Target, a DUF58 domain-containing protein from Planctomycetia (possibly a single domain of it): MNWERSSAYRYLRFLWHFRFTTSGKWMVAGLMLSAMLGSASVETPIYQIFCALFAFFFIDRIVGYTMRPKIDVAYQFPDRTTAKESVQGTFKLDNQGRWTAYDVGVRFFRLPKNIEQPDVETTFGQIASGGSLRTTLRLKPNRRGLYTLPRPRAYSTFPFHLFRDGRSKSEALTLLVLPHFHPLVNRAESH

Starting minibinder: DEILEFIVKILTGDDGNKPFKLFVIIFLYFIASFDSDDDDEDERKSVKDFKKVLEKMLKDLFQ

In silico complex, binder last:
Amino acid sequence: MNWERSSAYRYLRFLWHFRFTTSGKWMVAGLMLSAMLGSASVETPIYQIFCALFAFFFIDRIVGYTMRPKIDVAYQFPDRTTAKESVQGTFKLDNQGRWTAYDVGVRFFRLPKNIEQPDVETTFGQIASGGSLRTTLRLKPNRRGLYTLPRPRAYSTFPFHLFRDGRSKSEALTLLVLPHFHPLVNRAESH
Amino acid sequence: DEILEFIVKILTGDDGNKPFKLFVIIFLYFIASFDSDDDDEDERKSVKDFKKVLEKMLKDLFQ
Repeated sequence: MNWERSSAYRYLRFLWHFRFTTSGKWMVAGLMLSAMLGSASVETPIYQIFCALFAFFFIDRIVGYTMRPKIDVAYQFPDRTTAKESVQGTFKLDNQGRWTAYDVGVRFFRLPKNIEQPDVETTFGQIASGGSLRTTLRLKPNRRGLYTLPRPRAYSTFPFHLFRDGRSKSEALTLLVLPHFHPLVNRAESH
Repeated sequence: DEILEFIVKILTGDDGNKPFKLFVIIFLYFIASFDSDDDDEDERKSVKDFKKVLEKMLKDLFQ
């Protein structure tokens, strides 16, 4: 289908790696397994499992889409960072939608390969309509360099923490990572 | 991960389980429809292209 890495394959990767939570990925695996076994057999227990999983997922999608937030993201990271040490960025999330946003988080999709986001499943509670939330998020660069961070995306995992819903506006930033200093040079404490 | 590779294999392969392939296509189309109204034009294009690919796969399945 997509061995040329077309736009369609890029969306499928976005869907799988960003939109689905870890729990959501296991739900999809269960749906596909039960569908595959059910198509080969019409035994009642397999059919009942599939229907229960699908109904649960369907409800999550309807409620999540209906209450999906529209969140503007403004953020800052320090101008200089050190390799192999976590850096914290400050984030301001402004809810522009009509609904209170529950279980709100923010996350990057397609970070440069030497940058990790250790807090990928962290959520920050709720943001009332027209309100804002200030929070922090950590990134861990593993190698020195100048990196372009993709725009962060705000989302909600309400109600069942299966899918990351939401629309967000944000901008990309550049992150400068300096070489890691060895701990051979200790800070002198005179007293 | 491995599950994503399995999904791609089902969509691109000539699998003997056509009802399962049909389910996968409809499932992905349903999920993609929730992203069709994104404010970012590049993302709307990606969603439209993905949906078009699924529509073509669906038509080919019934040929």

All structures and binding effects here are computed rather than measured, so however plausible, they remain predictions.

## Mutant 1

What happens when the starting binder takes Leu4Gly in helix 1 and Phe20Tyr in helix 2?

Prediction: The mutant is less likely to bind, by the model, so the starting design remains the incumbent, the best so far. Leu4 lay against the target's Leu12 and Trp16, and Phe20 against its Met32, Ala35 and Met36. The mutant cannot be placed reliably, so its contacts are unknown. Glycine removes a hydrophobic side chain and loosens helices, a plausible but unproven cause.

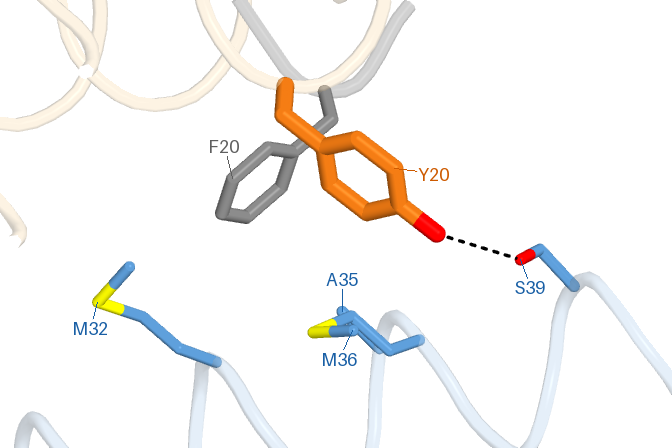
Phe20Tyr near target Met32, Ala35 and Met36, with the old side chain gray, the new one orange and target residues blue. Throughout, dashed lines are the polar contacts of just the one model drawn; the text follows the consensus of the predictions, so the two can differ.

## Mutant 2

How does the binder fare with Thr12Asp in helix 1 and Asp40Tyr in the loop after helix 2?

Prediction: Predicted binding is stronger, and this mutant becomes the incumbent. Thr12 only grazed the target's Met1, whereas Asp12 hydrogen-bonds to its Trp3. Tyr40 gives up a salt bridge with target Arg151, instead lying against that arginine and hydrogen-bonding to the backbone of target Ser170. Either substitution could supply the gain.

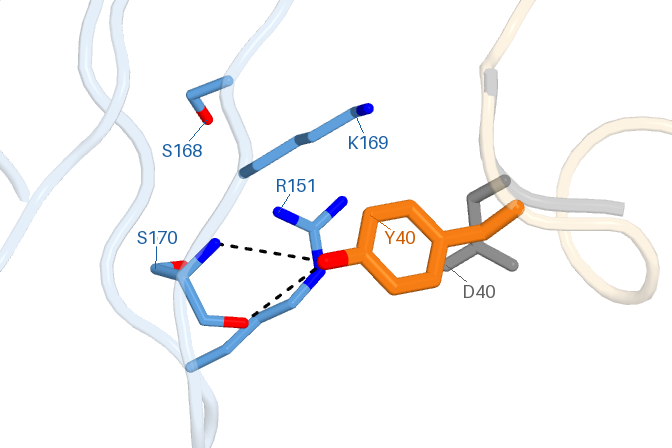
Asp40Tyr beside target Arg151 and Ser170.

## Mutant 3

What do Leu28Ala and Ile31Phe, both in helix 2, do together?

Prediction: Predicted affinity is lower, and the incumbent stays. Ala28 loses a marginal contact with target Leu12. Phe31 keeps isoleucine's target partners, Leu15, Phe20, Phe57 and Phe163, and adds Arg61. Elsewhere, binder Asn17 loses its hydrogen bond to target Ser39, and binder Val24 leaves target Met32. The larger ring may shift the helix, though its effect is not isolated.

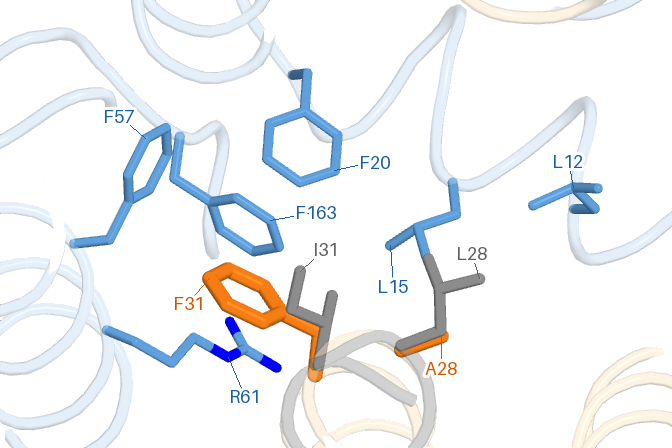
Ile31Phe and Leu28Ala with target Leu12, Leu15, Phe57, Arg61 and Phe163.

## Mutant 4

What follows from Leu11Ala in helix 1 and Phe50Leu in helix 3?

Prediction: The binder is predicted to bind more weakly, so neither is kept. Ala11 no longer reaches the target's Trp3. Leu50 still meets target Ala8, Tyr11 and Leu12, but with a smaller side chain. Both substitutions remove hydrophobic bulk, which probably leaves this patch less well covered.

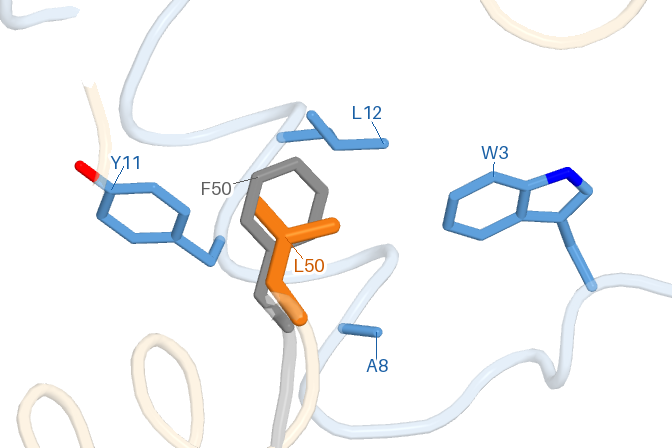
Phe50Leu against target Ala8, Tyr11 and Leu12.

## Mutant 5

Do Ala32Met in helix 2 and Asp39Glu in the following loop matter?

Prediction: Predicted affinity is essentially unchanged, and the incumbent holds. Met32 touches target Tyr11, as alanine did. Asp39 only brushed the target's Lys70, Arg167 and Lys169, and Glu39 finds no lasting partner. Neither longer side chain reaches anything new.

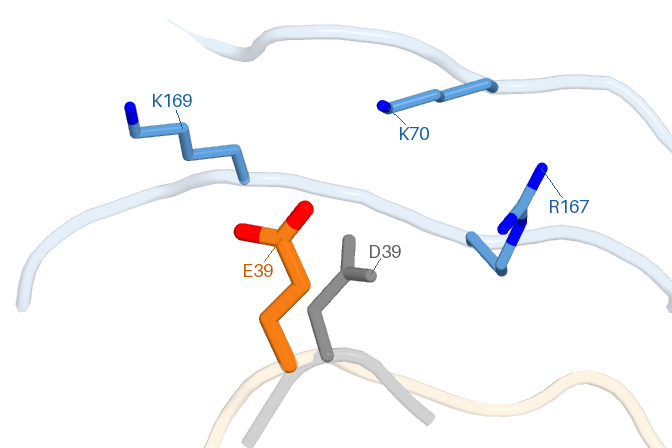
Asp39Glu near target Lys70, Arg167 and Lys169.

## Mutant 6

How do Leu28Ile and Phe34Tyr in helix 2 affect binding?

Prediction: Predicted binding is much weaker, and both are discarded. Ile28 loses the faint contact with target Leu12. Phe34 rested against target Arg61 and Tyr65, its backbone hydrogen-bonding to Arg68. Tyr34 keeps Tyr65 but turns toward target Phe163 and hydrogen-bonds to Asp165, while binder Asp37 loses its salt bridge with target Arg68. The hydroxyl may draw the ring out of position, although Ile28 could also unsettle the helix.

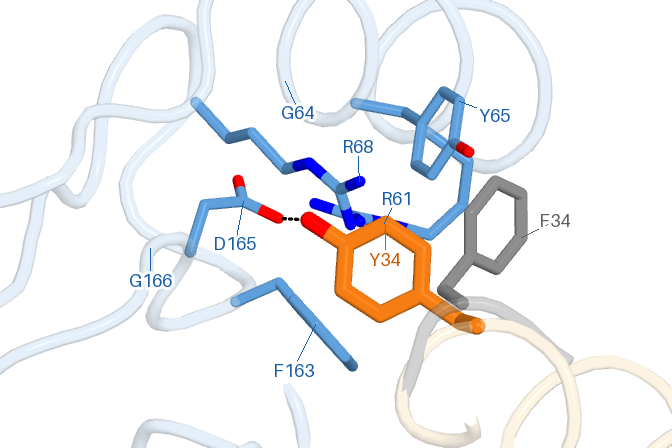
Phe34Tyr among target Arg61, Tyr65, Arg68, Phe163 and Asp165.

## Mutant 7

What about Phe34Leu in helix 2 with Val47Arg in helix 3?

Prediction: The pair is expected to enhance affinity and joins the incumbent. Leu34 retains target Arg61 and Tyr65, and Arg47 lies against target Tyr11, as valine did. The bonds from binder positions 34 and 37 to target Arg68 disappear, so they seem dispensable. Binder Asp38 gains salt bridges with target Arg151 and Arg153, and binder Ser36 meets target Arg167. A better-seated loop may explain the gain, but neither substitution can be credited alone.

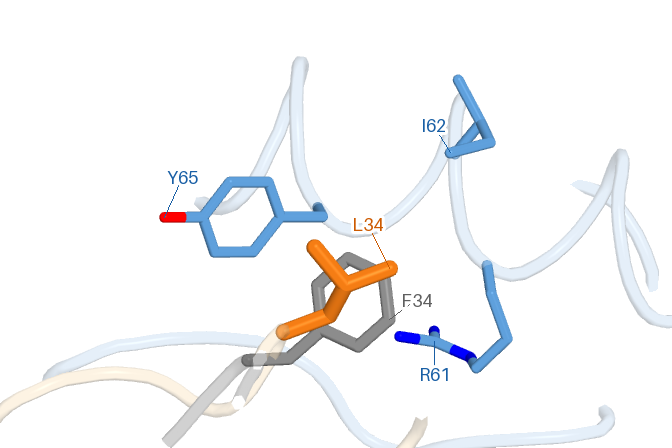
Phe34Leu beside target Arg61, Ile62 and Tyr65.

## Mutant 8

What does the loop substitution Asp38Glu do?

Prediction: Predicted binding stays about level, and Asp38 is retained. Glutamate preserves the salt bridges with target Arg151 and Arg153 and adds another with Arg19. Exposed ion pairs compete with water, which may be why the addition brings no clear benefit.

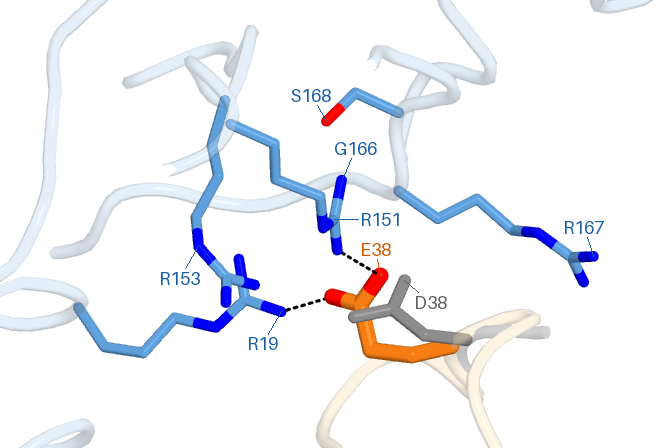
Asp38Glu with target Arg19, Arg151 and Arg153.

## Mutant 9

How does helix 2 respond to Phe20Tyr and Phe30Trp?

Prediction: The mutant is about as likely to bind, by the model, and is not adopted. Tyr20 keeps target Met32, Ala35 and Met36 and hydrogen-bonds to the Met32 backbone. Trp30 adds target Phe57 to its existing neighbors, Phe58 and Arg61. Since Tyr20 is tolerated here, Leu4Gly looks the likelier cause of the loss in mutant 1.

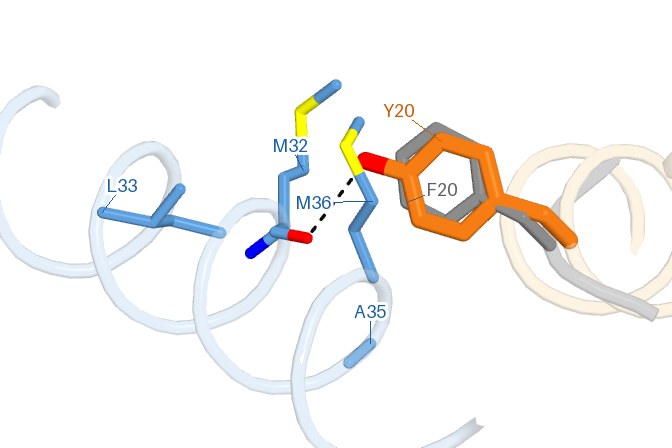
Phe20Tyr alongside target Met32, Ala35 and Met36.

## Mutant 10

What comes of Phe27Met in helix 2 and Glu43Asp in helix 3?

Prediction: Little change in affinity is expected, and the incumbent stands. Met27 leaves the target's Val28, Leu31 and Met32, keeps Phe57 and picks up Phe54. Asp43 maintains the salt bridges with target Arg151 and Arg153. Flexible methionine apparently finds an adequate alternative fit on this hydrophobic surface.

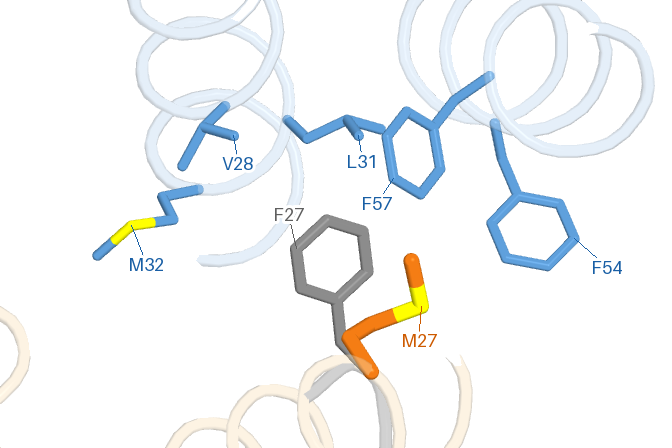
Phe27Met among target Val28, Leu31, Met32, Phe54 and Phe57.

## Mutant 11

Does Ser46Ala in helix 3 make a difference?

Prediction: Predicted affinity is much the same, so Ser46 stays. Serine touched target Tyr11, whereas alanine touches target Ser7. Exchanging these small contacts seems to matter little.

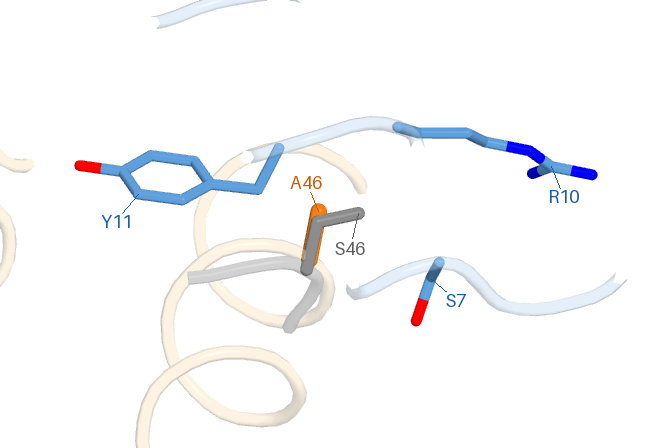
Ser46Ala near target Ser7 and Tyr11.

## Mutant 12

What does Glu43Asp in helix 3 do alone?

Prediction: Predicted binding is comparable, and the incumbent is unchanged. The shorter acid still pairs with target Arg151 and Arg153, although binder Ser36 loses touch with target Arg167. The long, flexible arginines can presumably accommodate either acid.

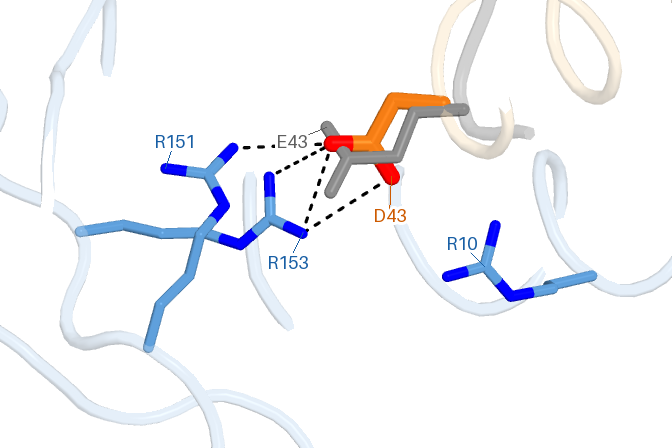
Glu43Asp facing target Arg151 and Arg153.

## Mutant 13

How does Phe23Met in helix 2 fare alongside Glu43Ile in helix 3?

Prediction: This combination is expected to reduce affinity and is dropped. Met23 keeps target Ala35 and Phe50 but loses Met32. Ile43 exchanges its salt bridges for contact with target Tyr11 and Phe14. In the loop, binder Asp38 loses its bridge to target Arg151, and binder Tyr40 its hydrogen bond to target Ser170. This mutant alone cannot show which losses matter.

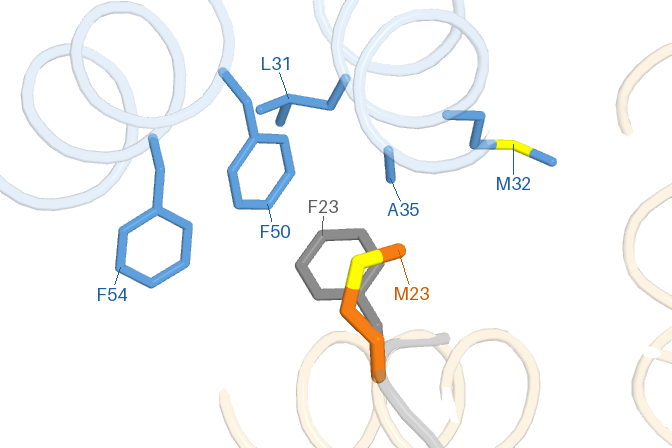
Phe23Met with target Met32, Ala35 and Phe50.

## Mutant 14

And what does Glu43Ile do by itself?

Prediction: No clear change in affinity is predicted, so Glu43 remains. Isoleucine again trades target Arg151 and Arg153 for Tyr11 and Phe14, and the same Asp38 and Tyr40 bonds in the binder's loop break. Hydrophobic contact apparently compensates. That points to Phe23Met as the liability in mutant 13, perhaps because a ring fills that site better.

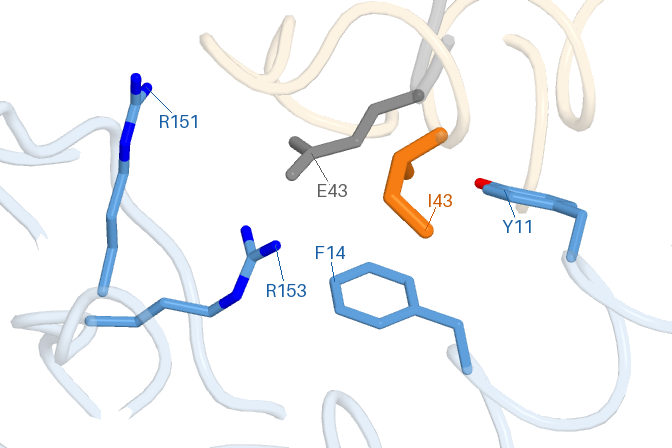
Glu43Ile with target Tyr11, Phe14, Arg151 and Arg153.

## Mutant 15

What is the effect of Ile3Met in helix 1?

Prediction: The mutant is predicted to bind more tightly and becomes the incumbent. Isoleucine touched only the target's Trp16, while methionine keeps that contact and extends to Ala29. The longer, unbranched side chain probably covers hydrophobic surface that was previously out of reach.

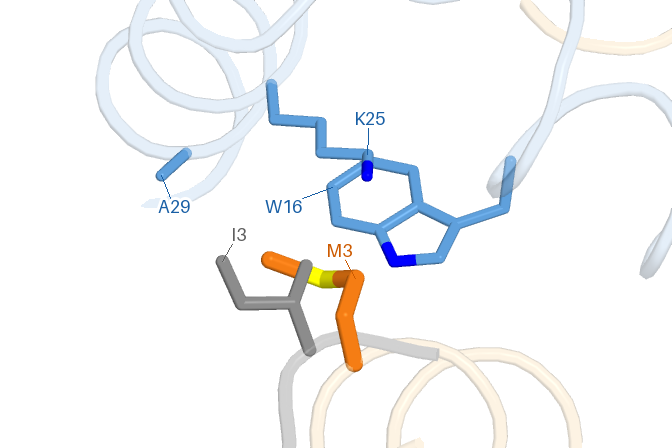
Ile3Met by target Trp16 and Ala29.

## Mutant 16

How does helix 1 take Leu4Pro?

Prediction: Predicted affinity is higher, and Pro4 is carried forward. Leucine contacted target Leu12, Arg13 and Trp16, and proline adds Tyr9. Binder Ile7 also gains target Leu12. Proline is often tolerated in a helix's first turn, and here it may supply both rigidity and a compact nonpolar surface, neither of which glycine offered in mutant 1.

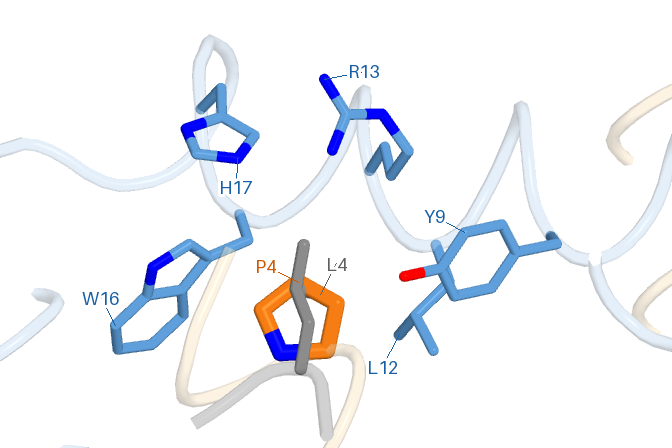
Leu4Pro among target Tyr9, Leu12, Arg13 and Trp16.

## Mutant 17

What happens with Asp38Glu in the loop and Ser46Ala in helix 3 together?

Prediction: Predicted binding hardly moves, and neither is kept. In this incumbent, Asp38 only skims target Arg167. Glu38 lies against that residue, forms salt bridges with target Arg19, Arg151 and Arg153, and hydrogen-bonds to the Ser168 backbone. Ala46 still touches target Ser7 but loses the hydrogen bond to its backbone. The added contacts do not account for the flat result, though it agrees with each substitution's earlier test.

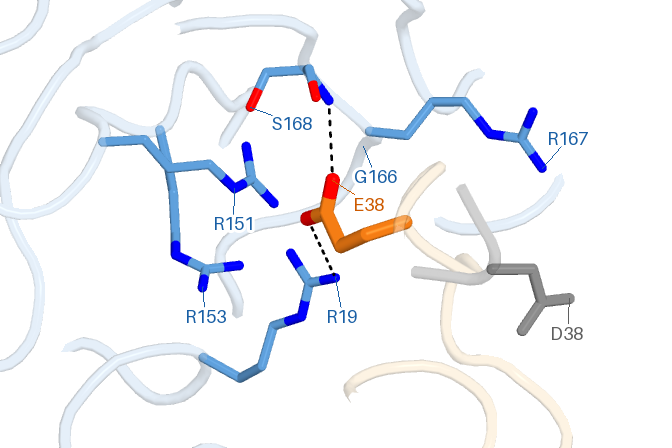
Asp38Glu near target Arg19, Arg151, Arg153, Arg167 and Ser168.

## The resulting design

The best design is mutant 16, which carries Ile3Met, Leu4Pro, Thr12Asp, Phe34Leu, Asp40Tyr and Val47Arg. Its interface is modelled with confidence, and it is predicted to bind far more tightly than the starting design.

Final sequence: DEMPEFIVKILDGDDGNKPFKLFVIIFLYFIASLDSDDDYEDERKSRKDFKKVLEKMLKDLFQ

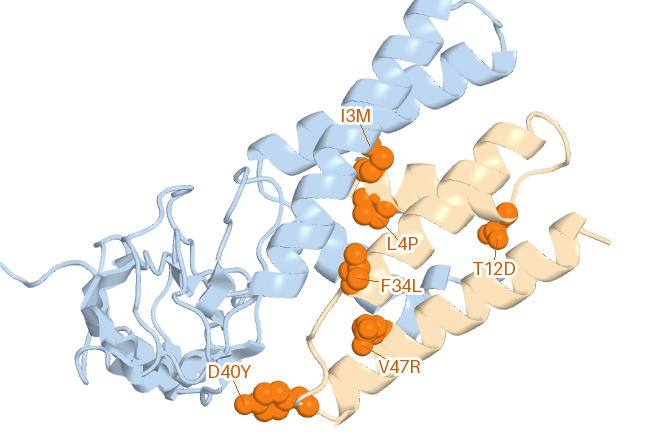
The whole final complex, with the target pale blue, the binder pale orange and side chains that differ from the start as orange spheres.

## What does this target want from a binder?

The predictions favor broad hydrophobic coverage. In helix 1, the best-supported choices are a long, flexible side chain at position 3, reaching target Trp16 and Ala29, and proline at position 4, against target Tyr9, Leu12, Arg13 and Trp16. Leu11 and the hydrogen-bonding Asp12 engage target Trp3.

Binder positions 20, 23, 27, 30 and 31 carry the central interface, across target Met32, Ala35, Phe50, Phe57 and their neighbors. The model favors keeping Phe23 and Ile31, while tolerating Tyr20, Met27 and Trp30. Leucine suits position 34, beside target Arg61 and Tyr65, and Arg47 and Phe50 cover target Tyr11.

Around the target's arginines, the favored design has Asp35 paired with Arg19 and Tyr40 against Arg151. Position 43 accepts either acid or isoleucine, and extra salt bridges from position 38 bring no predicted gain.

The predictions argue against glycine at 4, methionine at 23, shrinking 11 and 50 together, Ala28 with Phe31, and especially Ile28 with Tyr34. All were tried in pairs, so individual blame remains an inference.